Biochemist: A methionine just after a proline, on a helix, lies at the center of this site on a DUF721 domain-containing protein from Saprospira.

The target reads: MKSLEDLHNSLPYRKSNDDNFGNVLGKMLQVYGLSDKMREFQIRNYWEQQMGPMIAEHTQSIFVKRRKLFVRMRSAPLRQELLYGKAKLLELLNRHLGEEYLKDVVILA

The starting nanobody reads: QVQLQESGGGLVQAGGSLRLSCAASGYTFSIVQTGWYRQAPGKEREFVAAIDNGGLTAYADSVKGRFTISRDNAKNTVYLQMNSLKPEDTAVYYCAASYSFLEGFKYWGQGTQVTVSS

Predicted structure:
């Protein structure tokens, strides 16, 4: 699992000078546009692989917006378990991401 | 701290049924979920079913409709009722327990062999 820094280091650059500003701008927009998508993909992988089948099967959706993870679950007891462990969950997710990216985890019904 | 002991495995003909038991002893108060995994020769261990303290369940797609997980809190025992067994269900079945939904299953039994003949 690789960080945003690894993505930056691996991006190809064109040799044409007439595209240099457009390539830099496109790279910046791609990186910023991909950061939530990349984080969401990494978190979804973590959710499916590390949270276990009970949590995975009973999670209706997850998404990332503005450095917050939103988790929708219909089960009130499971939501309470996640809320009680919110600080630890945030720590584990940021460790998986390789940086302190997420600011909060929000549990929705 | 918690010990898990599986029982009920054996040899059965295809289409038959078995009920596996997982008895928990030791520090059982903190168990939040108990589950079953299986491993066939040459394959990776795979999830079968799990149940939490409130009776919420999860099943692998390959066993839905055929297997039922249940619990008896008075006996600290979790059951796996396996119906309509197929040769593909042949495996060592392991019971597992967890003290936290934020961690994987940390405590495992020694396993019980289930063999389904055609």
């Amino acid at each position: 699992m690789k960080s945003l820094e690894d993505l930056h280091n691996s991006l190809p650059y064109r040799k044409s000078n007439d595209d240099n500003f457009g390539n830099v701008l496109g790279k910046m927009l791609q990186v910023y546009g991909l950061s939530d998508k990349m984080r969401e993909f990494q978190i979804r992988n973590y959710w499916e692989q590390q949270m276990g089948p009970m949590i995975a099967e009973h999670t209706q959706s997850i998404f990332v917006k503005r450095r917050k993870l939103f988790v929708r679950m219909r089960s009130a007891p499971l939501r309470q378990e996640l809320l009680y462990g919110k600080a630890k969950l945030l720590e584990l997710l940021n460790r998986h991401l390789g940086e302190e990216y997420l600011k909060d985890v929000v549990i929705l019904a | 701290q918690v010990q898990l002991q599986e029982s009920g495995g054996g040899l059965v003909q295809a289409g038959g049924s078995l009920r596996l038991s997982c008895a928990a002893s030791g520090y059982t108060f903190s168990i939040v979920q108990t589950g079953w995994y299986r491993q066939a020769p040459g394959k990776e261990r795979e999830f079968v079913a799990a149940i939490d303290n409130g009776g919420l369940t999860a099943y692998a797609d390959s066993v839905k409709g055929r297997f039922t997980i249940s619990r008896d809190n008075a006996k600290n025992t979790v059951y796996l009722q396996m119906n309509s067994l197929k040769p593909e269900d042949t495996a060592v079945y392991y019971c597992a327990a967890s003290y936290s939904f934020l961690e994987g299953f940390k405590y495992w039994g020694q396993g019980t062999q289930v063999t389904v003949s055609s």

How do they meet?

Structural biologist: Numbering each chain sequentially, that methionine is Met54, contacted by the nanobody's CDR2 and CDR3 loops. Every structure and binding outcome here is computed, not measured.

Biochemist: The first step is F101M+L102F, in CDR3. Phe101 touches the target's Met54, Ile55, Leu78 and Glu81, and Leu102 its Met51, Gly85, Lys88 and Leu89. What happens?

Structural biologist: Predicted affinity is higher, so this becomes the parent, the design that further changes build on. Met101 keeps only Met54, but Phe102 adds Ile55, Leu82 and a backbone hydrogen bond to Tyr46. The ring may fill the hydrophobic space beside tiny Gly85, though both changes share the credit.

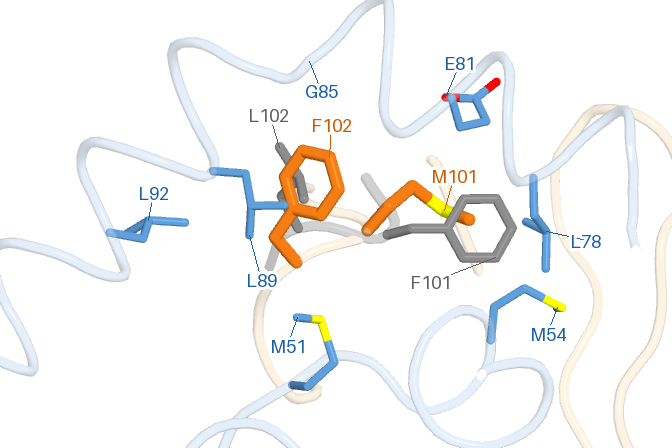
F101M+L102F near target Met51, Met54, Gly85 and Leu89, with old side chains gray, new ones orange and target residues blue. In every panel, a dashed line is a polar contact in that particular model; the text counts only contacts that most of the models share.

Biochemist: And G104H? The binder's Gly104 makes a backbone-to-backbone hydrogen bond with target Gln50.

Structural biologist: Predicted affinity is about the same, and the parent stays. Histidine keeps that bond and rests against Gln50, apparently to little benefit.

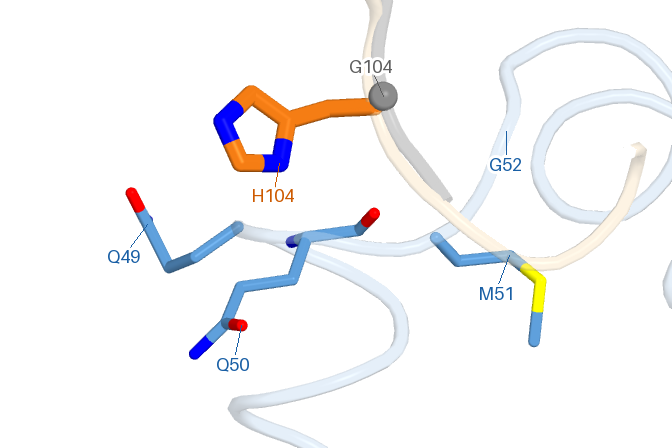
G104H beside target Gln49 and Gln50.

Biochemist: What about Q33E in CDR1, where glutamine grazes the target's Gly52, Pro53 and Met54?

Structural biologist: It gives a better predicted binder, our new parent. Glu33 lies against Pro53 and Met54 and hydrogen-bonds to the Met54 backbone. A carboxylate probably suits the free backbone NH groups near a helix's start.

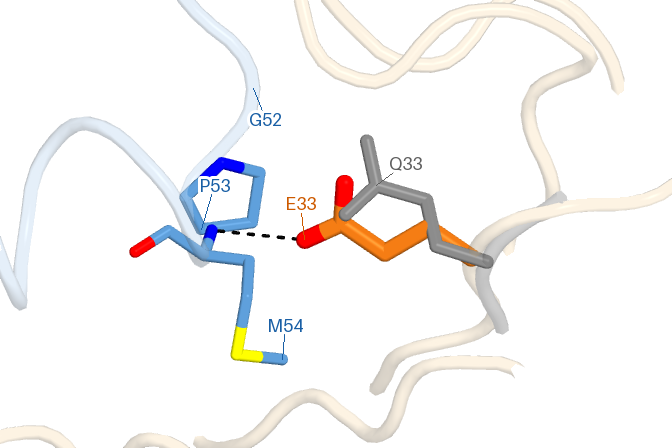
Q33E with target Gly52, Pro53 and Met54.

Biochemist: Then E33L, replacing that hydrogen-bonding glutamate?

Structural biologist: Predicted affinity is much lower. Leucine still touches Met54, but its side chain cannot accept a hydrogen bond, which likely explains the drop. Glu33 stays.

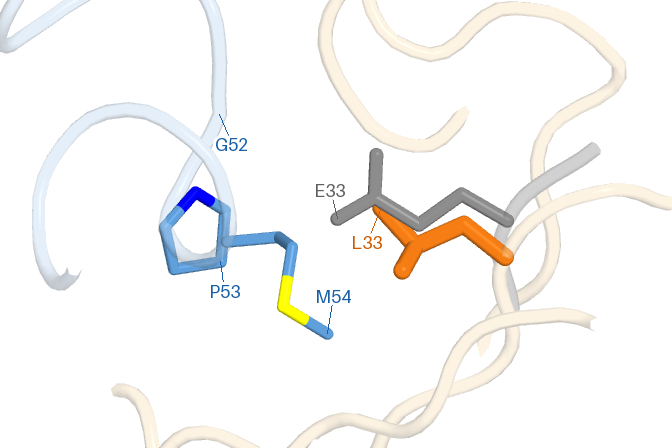
E33L with target Gly52, Pro53 and Met54.

Biochemist: How does F102H fare? The binder's Phe102 sits among target Met51, Ile55, Leu82, Gly85 and Leu89.

Structural biologist: It makes a far poorer predicted binder, with no reliable placement on the target. Presumably a smaller, polar ring ill suits that greasy patch.

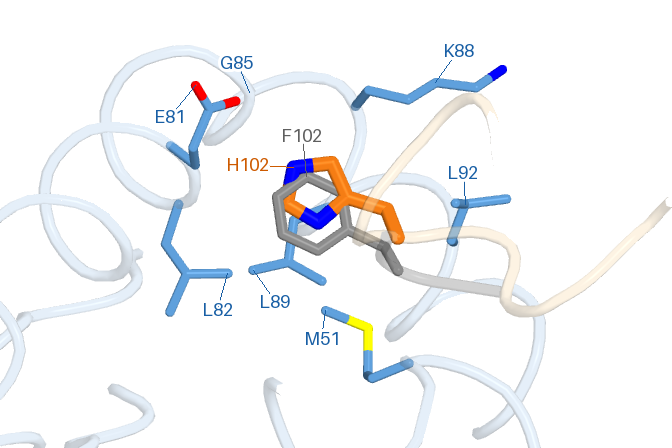
F102H near target Met51, Leu82, Gly85 and Leu89.

Biochemist: Consider Y59R+F102Y+F105Y. Tyr59 in CDR2 brushes target Glu57, Phe102 occupies that patch, and Phe105 in CDR3 rests on target Pro53.

Structural biologist: Predicted affinity is lower. Arg59 hardly reaches Glu57, and Tyr105 stays on Pro53. Tyr102 bonds to the target's Glu81 backbone but leaves Met51, while binder Ala58 and Met101 lose Met54. The hydroxyl may shift the loop, but no single change can be blamed.

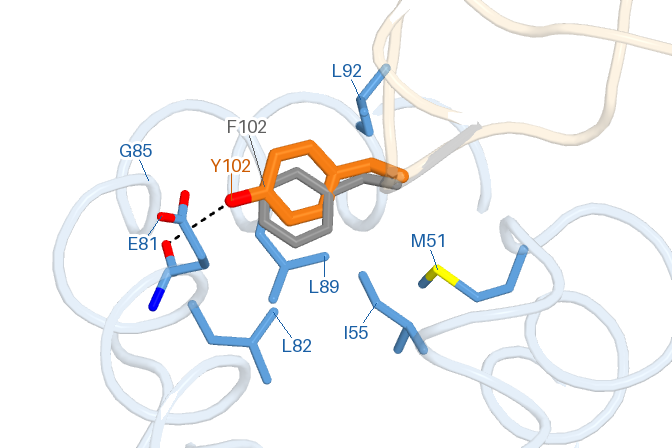
F102Y near target Met51, Glu81, Leu82 and Leu89.

Biochemist: And F102L+F105Y, at the binder's contacts with the hydrophobic patch and Pro53?

Structural biologist: That is a much poorer predicted binder. Tyr105 holds Pro53, but Leu102 gives up the target's Met51, Ile55, Leu82 and Gly85. Leucine likely underfills the patch, though it isn't changed alone.

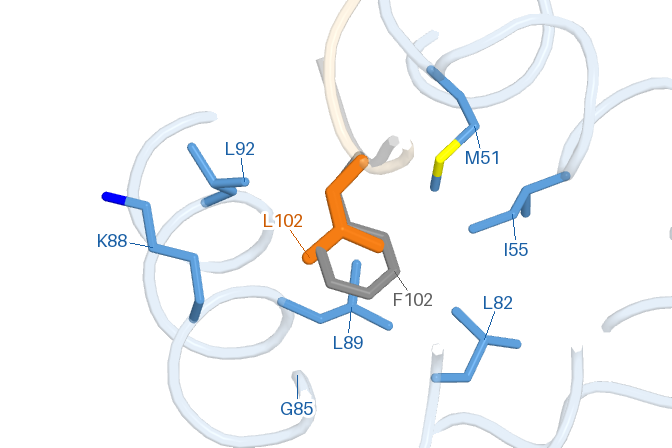
F102L near target Met51, Ile55, Leu82 and Leu89.

Biochemist: What does F105R do, where the binder's ring lies on target Pro53?

Structural biologist: Predicted affinity ends up far lower. Arg105 finds no lasting contact, and binder Ala50 also loses Pro53. Proline stacks well against aromatic rings, which a flexible, charged chain probably cannot replace.

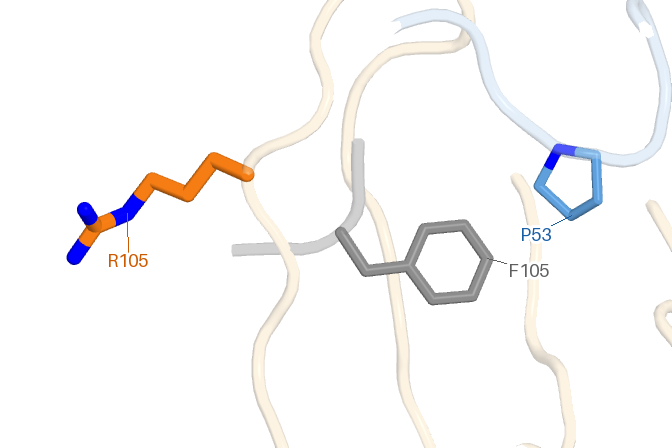
F105R beside target Pro53.

Biochemist: Take Y59F+E103N. Tyr59 skims target Glu57, while Glu103 in CDR3 touches target Leu92 and bonds backbone to backbone with Gly52.

Structural biologist: The pair yields a far poorer predicted binder. Phe59 remains marginal, and Asn103 only grazes Gly52 and Leu92. I suspect the shorter side chain at 103, without being able to separate the changes.

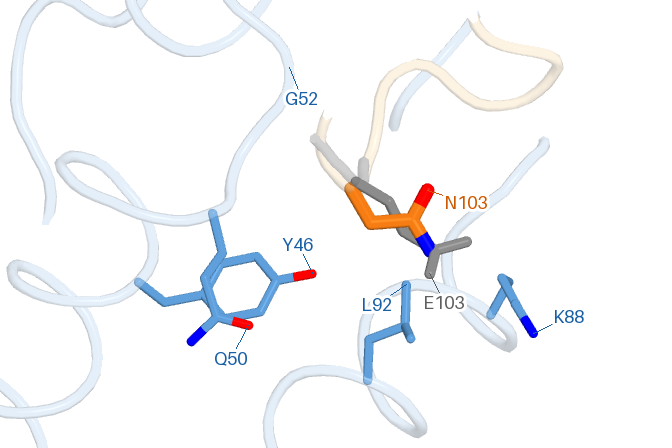
E103N near target Tyr46, Gly52 and Leu92.

Biochemist: And F102L+E103D, altering the binder's ring in the patch and its glutamate on Leu92?

Structural biologist: Predicted affinity is much lower. Leu102 retains only the target's Gly85 and Leu89. Asp103 forms a salt bridge with target Lys88 but loses Gly52 and Leu92, and Glu33's bond to Met54 disappears. The charge pair seemingly cannot repay those losses.

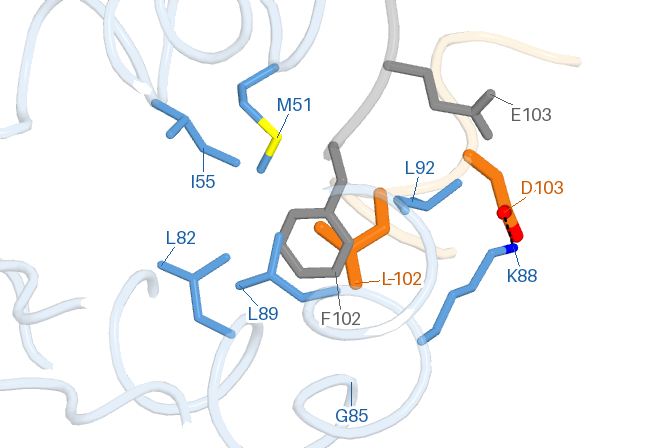
F102L+E103D near target Gly85, Lys88, Leu89 and Leu92.

Biochemist: What of M101Y+G104F+F105Y? Met101 touches target Met54 and Glu81 and bonds to the Gly52 backbone, Gly104 bonds to Gln50, and Phe105 covers Pro53.

Structural biologist: This is a better predicted binder and becomes the parent. Tyr101 keeps those contacts and adds the target's Ile55 and Leu78. Phe104 leans on Gln50 with its bond intact, and Tyr105 remains on Pro53. Fuller packing at 101 is a plausible cause, but the gain belongs to the set.

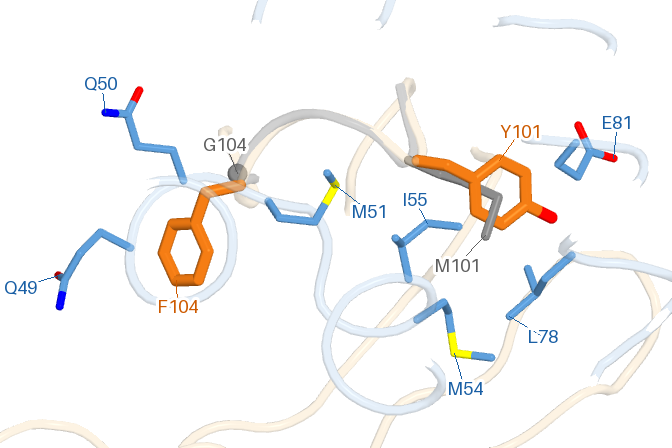
M101Y+G104F near target Gln50, Met54, Ile55 and Leu78.

Biochemist: Now E103D alone? In this parent, Glu103 lies against target Leu92.

Structural biologist: Predicted affinity is far lower. Asp103 makes no stable contact, and the bonds from binder Glu33 to Met54 and Phe102 to Tyr46 vanish. With charge unchanged, length seems to matter.

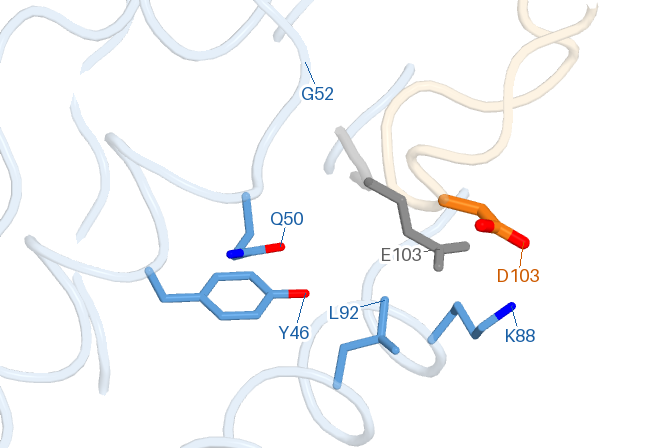
E103D near target Tyr46, Lys88 and Leu92.

Biochemist: And E103I, at that same Leu92 contact?

Structural biologist: The result is a much poorer predicted binder. Ile103 sits on target Gly52 instead, the pose shifts, and Glu33 loses its bond to Met54. A branched hydrophobic chain apparently cannot supply glutamate's reach and polar tip.

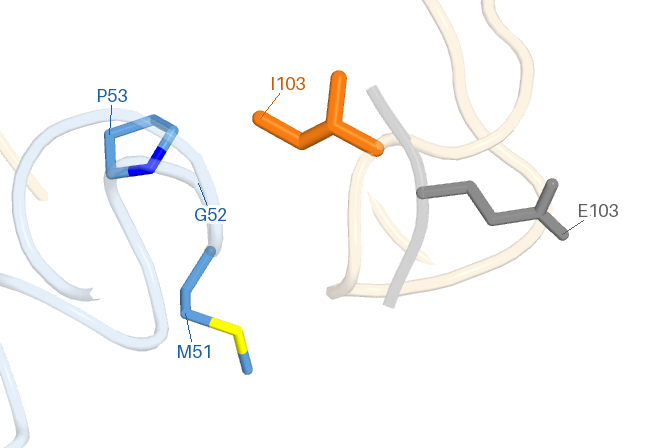
E103I near target Met51, Gly52 and Pro53, with the old binder laid onto the new pose.

Biochemist: How about F104T? The binder's Phe104 meets target Gln50 through packing and a backbone bond.

Structural biologist: Predicted affinity is essentially unchanged, so Phe104 stays. Threonine preserves both interactions, suggesting that the backbone matters most here.

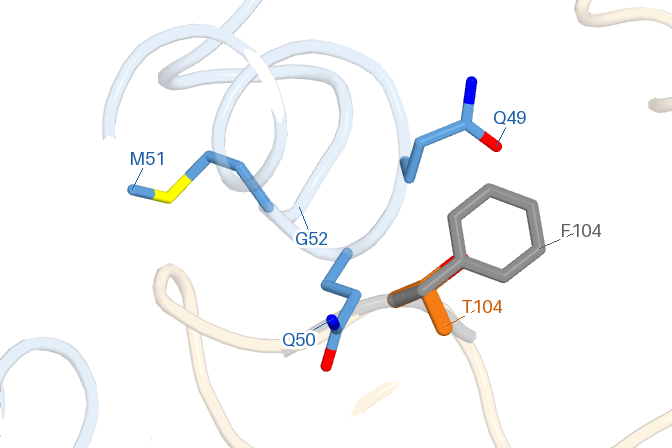
F104T beside target Gln49 and Gln50.

Biochemist: Then I51R+Y59V+Y105W? In CDR2, Ile51 scarcely touches target Met54 and Tyr59 scarcely touches Glu57, while Tyr105 rests on Pro53.

Structural biologist: They make a poorer predicted binder. Arg51 stays peripheral, Val59 loses touch with the target, and Trp105 keeps Pro53. These contacts don't reveal the cause.

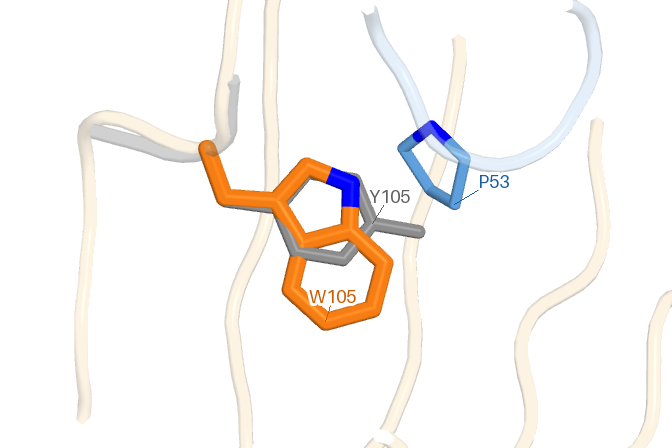
Y105W beside target Pro53.

Biochemist: And L56G in CDR2, where leucine contacts the target's Met54, His58 and Leu78?

Structural biologist: Predicted affinity holds roughly level, and the parent is kept. Gly56 only brushes Met54, which binder Ala50 now contacts. The contacts don't explain why losing that packing costs so little.

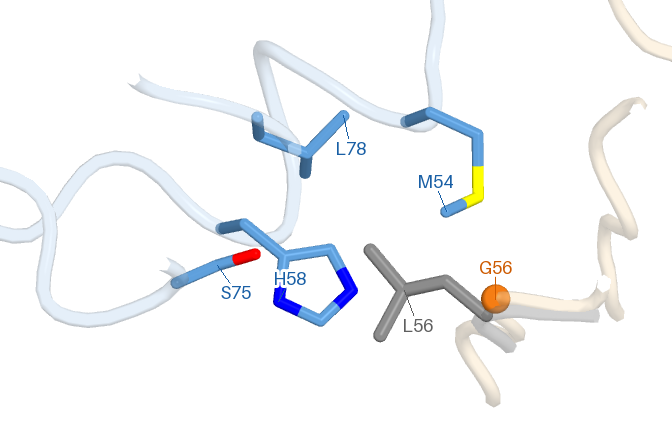
L56G near target Met54, His58 and Leu78.

Biochemist: Which design is best overall?

Structural biologist: The one carrying Q33E+F101Y+L102F+G104F+F105Y relative to the start. It is a far better predicted binder, with a confidently modelled interface.

Its sequence is: QVQLQESGGGLVQAGGSLRLSCAASGYTFSIVETGWYRQAPGKEREFVAAIDNGGLTAYADSVKGRFTISRDNAKNTVYLQMNSLKPEDTAVYYCAASYSYFEFYKYWGQGTQVTVSS

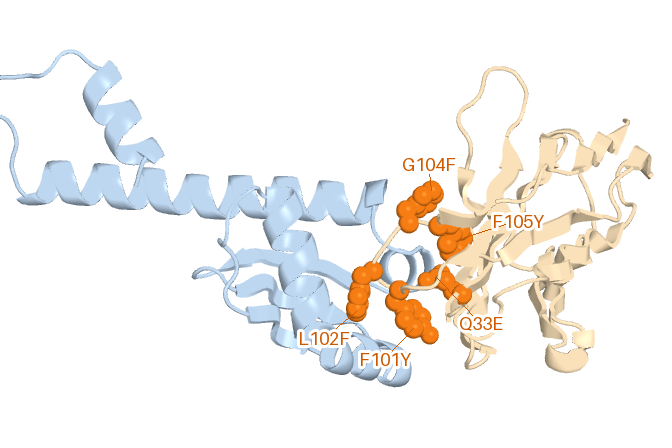
The final complex, with the target pale blue, the binder pale orange and side chains differing from the start as orange spheres.

Biochemist: So what does this target want?

Structural biologist: The predictions favor phenylalanine at binder position 102, filling the target's patch around Met51, Leu82, Gly85 and Leu89. They favor glutamate at 33 for the Met54 backbone, and at 103 to reach Leu92. Tyrosine at 101, over Met54, Ile55 and Leu78, looks suitable, though never isolated, and phenylalanine or tyrosine at 105 covers Pro53. Position 104 tolerates varied side chains while bonding to Gln50, and 56 tolerates glycine. The predictions argue against leucine at 33, histidine and probably leucine at 102, shorter or branched residues at 103, and arginine at 105.